# Mutating a minibinder against a Gossypium terpene synthase N-terminal domain-containing protein

Target sequence: MPVFSSRAMFRNYDKHRKQKSDPKGKLSDVFRSYADSNGELNKEKLKDAFLHLDAAMPYRQAEEALRVVGKSYYINIKDETDLNTLVDYAYNKGYGYSI

Starting binder, the first parent: DKKELIDLIIQFQRNVEKFFKQFFKQLKELLEMKKKVKKLKKKAKKEKTKKAEKKFKEKLKQFKSDKKSFKKEFRKMMKDIEKKFEKILKVMNQ

Here is the predicted structure of the unmutated complex.
Amino acid sequence: MPVFSSRAMFRNYDKHRKQKSDPKGKLSDVFRSYADSNGELNKEKLKDAFLHLDAAMPYRQAEEALRVVGKSYYINIKDETDLNTLVDYAYNKGYGYSI
Amino acid sequence: DKKELIDLIIQFQRNVEKFFKQFFKQLKELLEMKKKVKKLKKKAKKEKTKKAEKKFKEKLKQFKSDKKSFKKEFRKMMKDIEKKFEKILKVMNQ
């Protein structure tokens, strides 16, 4: 999956490029903003979040995120462990450079 | 000096190689999604239930959406590769 946008692929590898302040915190904010009123991120909400993050295959990415967190239907952002696992997954896939 | 130009060319080569490695991996993943859609279509035709039909249509929708996004991102990356190459040519001509 091309998890990198064109911006992420070229900009983030320059020697002068500064690390974004708190990239995991910013990723956490993105996922929280897509959660419903119960704090739940179902596949459609996860797809919308990954689309916002420029994922090439947002539905496939949402499906993999659910599997990595160990959930079948939704991730609850009120569960800090599950949210941190989701954020770590997204960061390690390279999404921390796109925001 | 030519060192800066050579460094730009080497970085460009590495980025292009990384891009196409990811592209072929993801093309394989897109083909896996298509196979899932085909299996669900056959299951829906055999079972003739609303549940099986809903699963098929949902996965088909997801596949079509991801295929469209994948093509869009590929086009963006090809344009960026072209722009980076043009920058190398500009530096070469200085």

All structures and binding effects here are computed, not measured.

## S65N and F70I

With S65N and F70I, predicted affinity falls sharply. In the parent's second helix, S65 rests against the target's Y59, while F70 lies on target M57 and shares a backbone hydrogen bond with A56. The variant docks differently: N65 has no stable partner and I70 only grazes M57. Either mutation could be responsible.

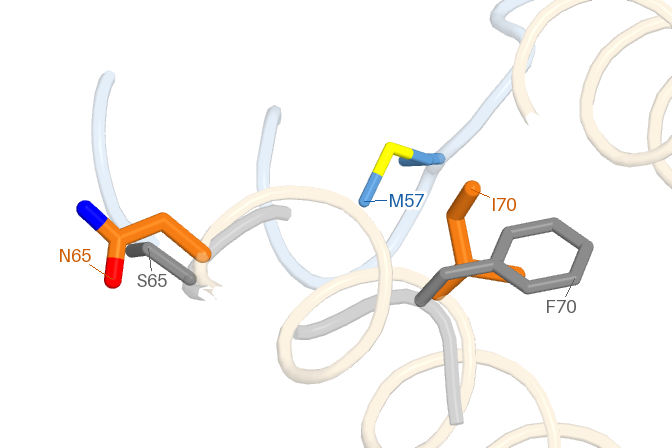
F70I and S65N near target M57, with the parent overlaid on the new pose; old side chains are gray, new ones orange and target residues blue. Each close-up shows one of several predicted models, with close polar atoms joined by dashes; a bond that most other predictions lack is treated as absent in the text.

## F19Y and S65P

Relative to the parent, F19Y with S65P makes the predicted interaction far weaker. F19, in the first helix, had leaned on target M9, and S65 on Y59, but now no reliable binding arrangement emerges. Proline disrupts helices, making P65 a plausible culprit, though Y19 is never tested alone.

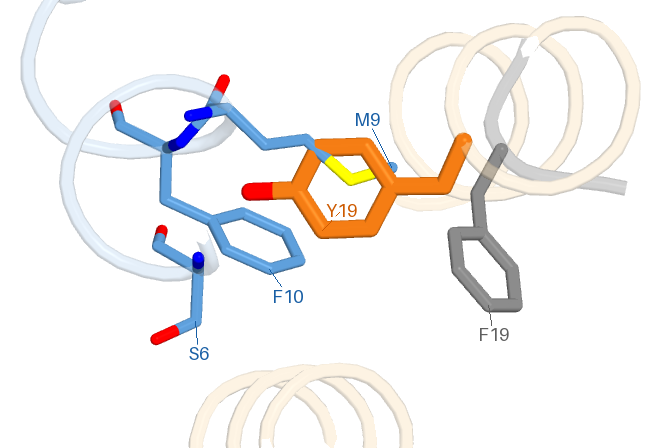
F19Y with target S6, M9 and F10, overlaid on the parent's pose.

## E29W and D66W

The E29W and D66W variant brings a large loss of predicted affinity. The parent's E29 forms a salt bridge with target R60, and D66 hydrogen-bonds to the backbone of target Y59 and R60. Tryptophan is bulky and lacks the carboxylate for either job, which may explain why the variant finds no convincing placement.

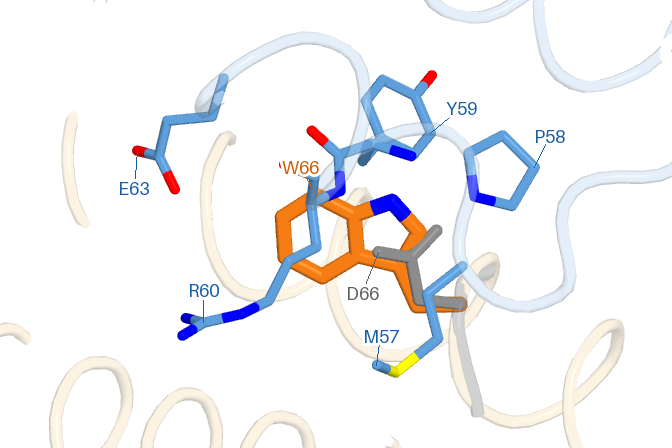
D66W with target M57, P58, Y59, R60 and E63, overlaid on the parent's pose.

## K36D and K61R

Binding after K36D and K61R is predicted to improve. The binder's K36 had no steady partner, whereas D36 forms a salt bridge with target R60. R61 keeps the lysine's bridge to target E44 and adds a hydrogen bond to Y59. Both changes plausibly help, and this variant becomes the parent.

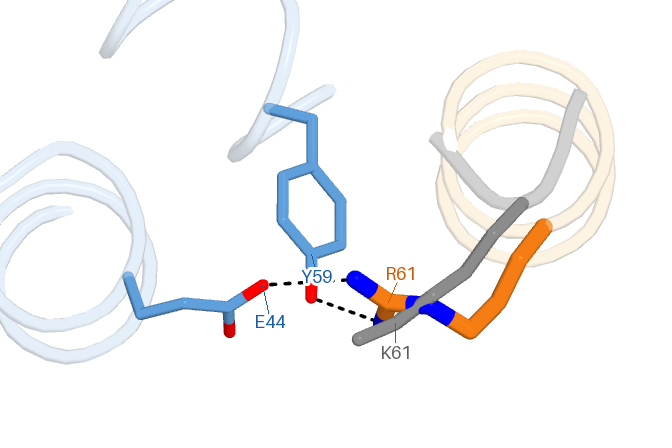
K61R with target E44 and Y59.

## Q22S

Once Q22S is introduced, the binder is predicted to hold about as tightly as before. Q22 lies against P2 and M9 near the target's N-terminus, which the shorter serine only brushes. That contact appears dispensable, and the parent stays.

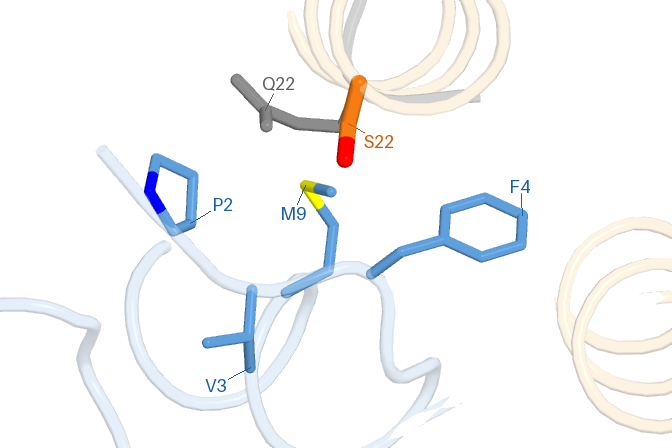
Q22S with target P2, V3, F4 and M9.

## E73H

The consequence of E73H is stronger predicted binding. E73 touched target F4 and A56 and hydrogen-bonded to the backbone of S6, but also sat near the negative D54. Histidine keeps only the A56 contact, so the gain may come from relieving charge repulsion. H73 is carried forward.

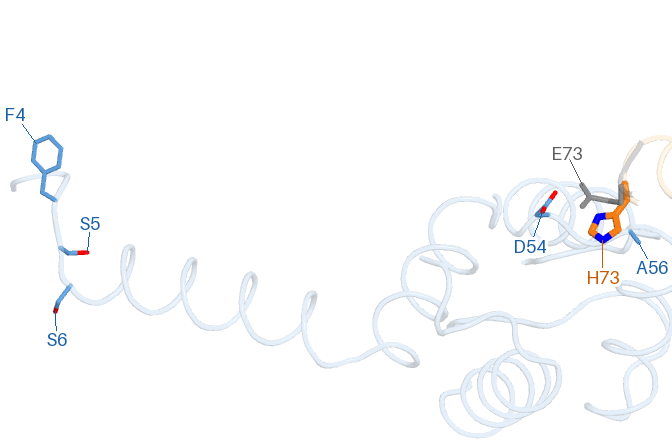
E73H with target F4, S5, S6, D54 and A56.

## D66V and H73Y

Where D66V and H73Y are made, predicted affinity plunges. No dependable complex is modelled. Valine cannot reproduce D66's side-chain hydrogen bonds to the target backbone, and tyrosine may be too large for H73's place beside target A56.

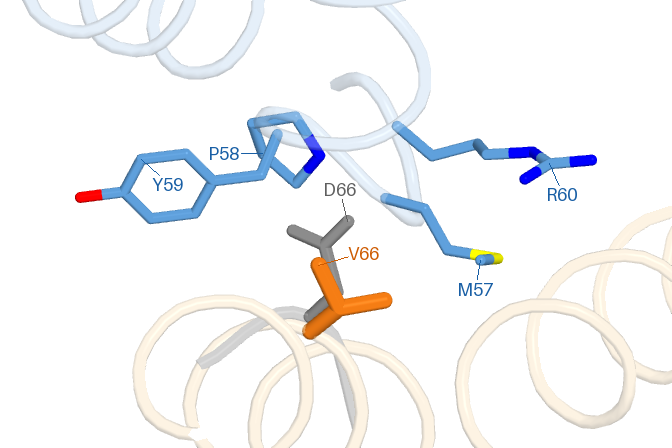
D66V with target M57, P58, Y59 and R60, overlaid on the parent's pose.

## E32R

Compared with the parent, E32R leaves the predicted interaction about as strong. It turns a salt bridge with target R60 into a like-charge encounter, but the binder's E29 picks up a bridge to R60, perhaps compensating. The parent keeps E32.

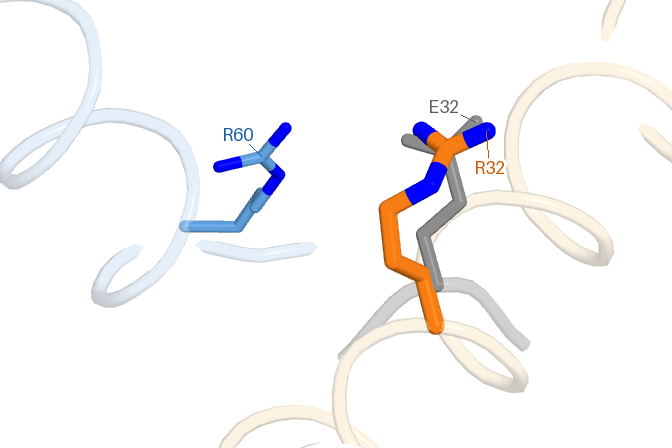
E32R with target R60.

## S69A

The S69A variant roughly matches the parent in predicted affinity. The binder's S69 skims target A56 and P58, and alanine settles against P58. This small nonpolar contact seems to add little, and it is not kept.

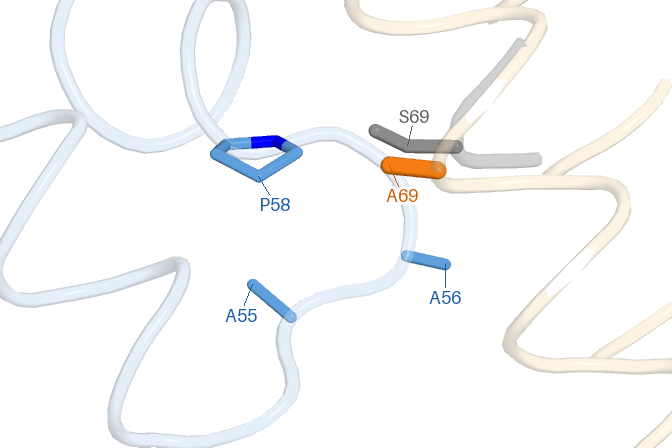
S69A with target A55, A56 and P58.

## R61N and S69D

Predicted binding after R61N and S69D is essentially unchanged. N61 gives up the arginine's links to target E44 and Y59, D69 rests on target P58, and the binder shifts. Either R61 is dispensable or other changes offset its loss. Neither mutation is retained.

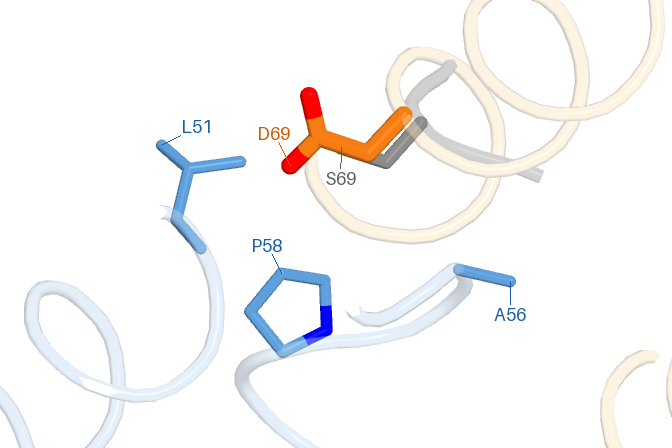
S69D with target L51, A56 and P58.

## L30M

With L30M, the binder is predicted to be neither tighter nor weaker. Leucine and methionine both lie against target M57, so either hydrophobic side chain seems adequate here. L30 stays.

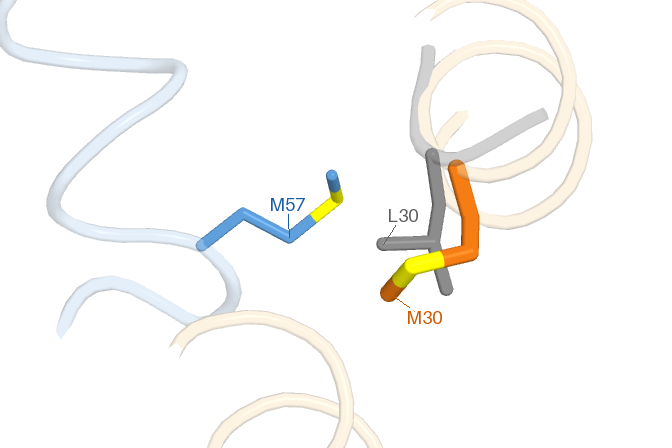
L30M with target M57, the parent overlaid on the new pose.

## Q62Y

The result of Q62Y is preserved predicted binding. Tyrosine keeps the glutamine's contacts with target K43 and Y59 and reaches E63, but loses the hydrogen bond to K43. The trade looks even, and the parent stands.

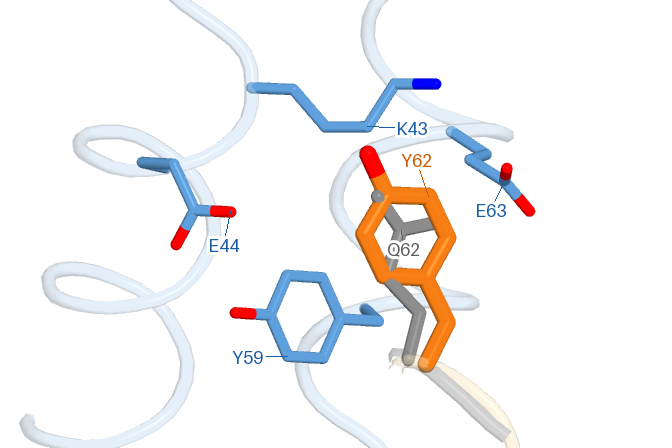
Q62Y with target K43, E44, Y59 and E63.

## Q62R and H73D

Where Q62R and H73D are made, predicted affinity drops steeply. The variant has no trustworthy docked position. In the parent's pose, R62 would bring positive charge to target K43, and D73 would return negative charge to the vicinity of target D54. Either repulsion could contribute.

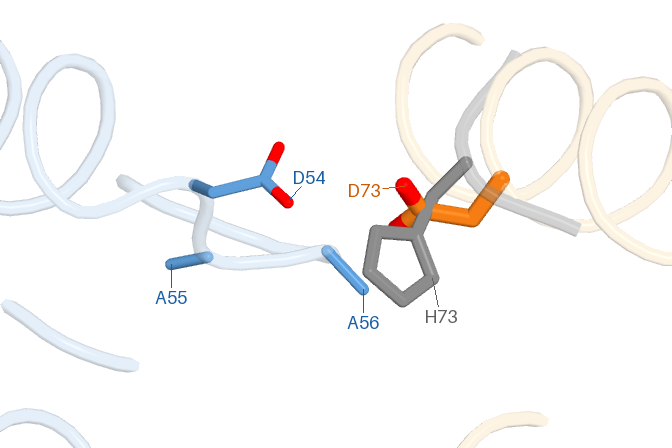
H73D with target D54, A55 and A56, overlaid on the parent's pose.

## K59R and D66L

Against the parent, K59R with D66L makes the predicted interaction much weaker. Again, no clear binding mode appears. Arginine could in principle keep K59's salt bridge to target E63, so suspicion falls on L66: though similar to aspartate in shape, its side chain cannot hydrogen-bond to the target backbone.

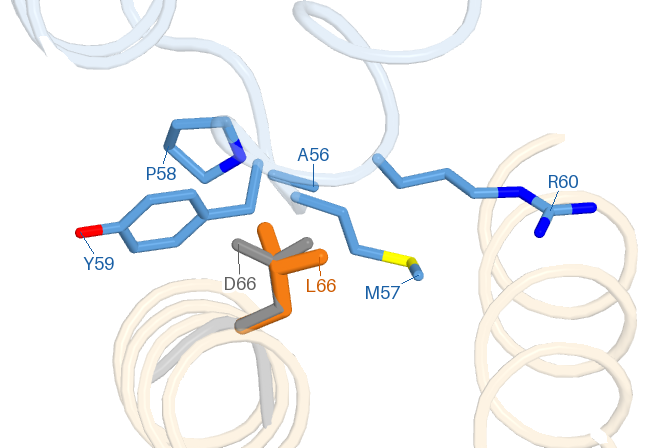
D66L with target A56, M57, P58, Y59 and R60, overlaid on the parent's pose.

## Q62D and S69N

The Q62D and S69N variant gains predicted affinity. D62 replaces a hydrogen bond to target K43 with a salt bridge, despite lying near the negative E44, and the binder's E58 now pairs with K43 too. N69 goes beyond serine's glancing contact, hydrogen-bonding to the backbone of target A55 and A56 while resting on P58. The credit cannot be divided, and both mutations enter the parent.

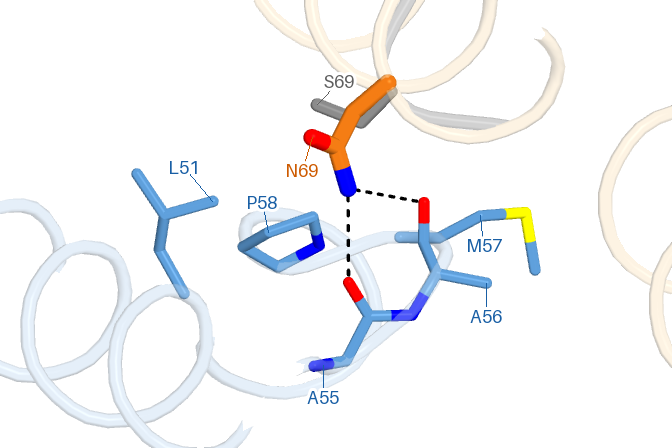
S69N with target L51, A55, A56, M57 and P58.

## Q11H

Binding after Q11H is predicted to stay about level. Neither side chain at this first-helix position makes lasting contact with the target. The pose shifts for reasons the contacts do not reveal, and Q11 stays.

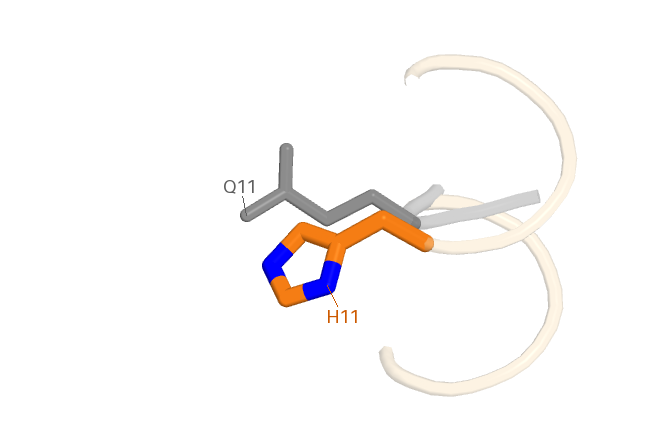
Q11H, with the parent overlaid on the new pose and no target residue close enough to draw.

## D66Y and H73S

Once D66Y and H73S are introduced, the design becomes a far weaker predicted binder. It docks differently, with Y66 against target K47 and Y59 and without the aspartate's backbone hydrogen bonds. S73 loses touch with the target, whereas in the current parent H73 contacts A56 and hydrogen-bonds to the backbone of D54. Both losses probably matter.

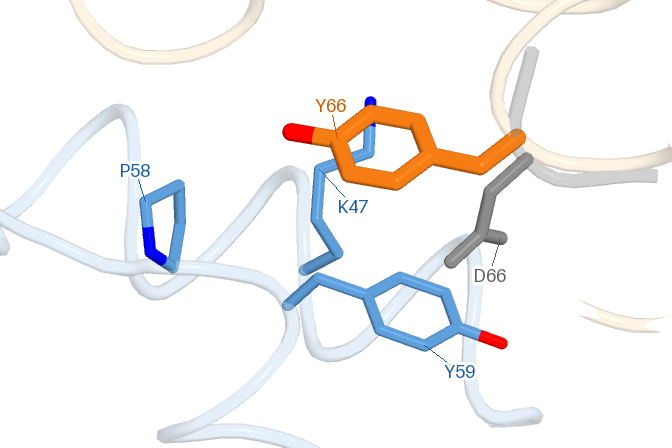
D66Y with target K47, P58 and Y59, the parent overlaid on the new pose.

## Q26D and M77L

Together, Q26D and M77L leave predicted binding much as it was. D26 keeps the glutamine's contact with target M57 but loses A56. The binder's M77 has no steady partner in this parent, and leucine merely grazes target S6. Neither mutation is adopted.

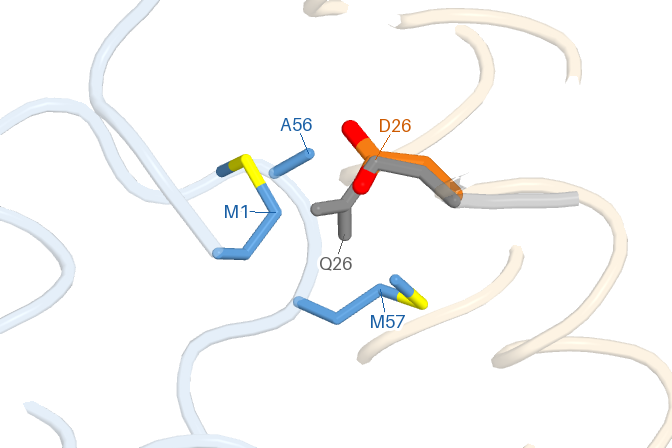
Q26D with target M1, A56 and M57, the parent overlaid on the new pose.

## M33Q

Where M33Q is made, predicted affinity holds steady. Methionine only brushes target R60, and glutamine touches M57 and R60 just as lightly. Such a peripheral position apparently tolerates a polar side chain, and the parent is unchanged.

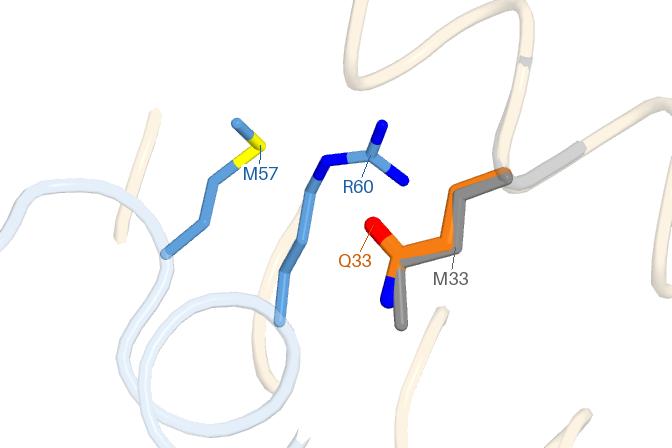
M33Q with target M57 and R60, the parent overlaid on the new pose.

## What this target wants

The best design carries K36D, K61R, Q62D, S69N and E73H. It is predicted to bind far better than the starting binder, with a confidently modelled interface.

Final sequence: DKKELIDLIIQFQRNVEKFFKQFFKQLKELLEMKKDVKKLKKKAKKEKTKKAEKKFKEKLRDFKSDKKNFKKHFRKMMKDIEKKFEKILKVMNQ

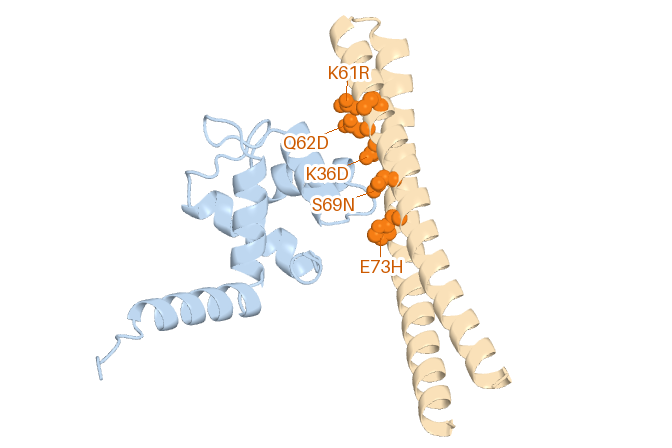
The final complex, with the target pale blue, the binder pale orange and side chains that differ from the start as orange spheres.

The predictions favor a second helix that hydrogen-bonds to the target backbone from D54 to R60. Compact polar side chains suit this role: D66 engages target Y59 and R60, N69 engages A55 and A56, and H73 engages D54. The binder's F70 adds a backbone hydrogen bond to A56, while its small S65 fits against Y59.

Around that core, the predictions favor complementary charges. The binder's E58 and D62 pair with target K43, its R61 with E44, and its K59 with E63. The first helix covers target M57 with Q26, E29 and the hydrophobic L30, and offers acidic side chains to R60. Individual bridges there seem negotiable: E32 tolerates reversal, and D36's bridge is absent from the final model.

The predictions argue most consistently against bulky or hydrophobic replacements for D66. They also discourage disturbing S65 or F70 and placing positive charge at binder position 62, although all these warnings come from paired mutations. The clearest single-mutation lesson, from E73H, favors histidine over an acidic side chain beside the target's D54.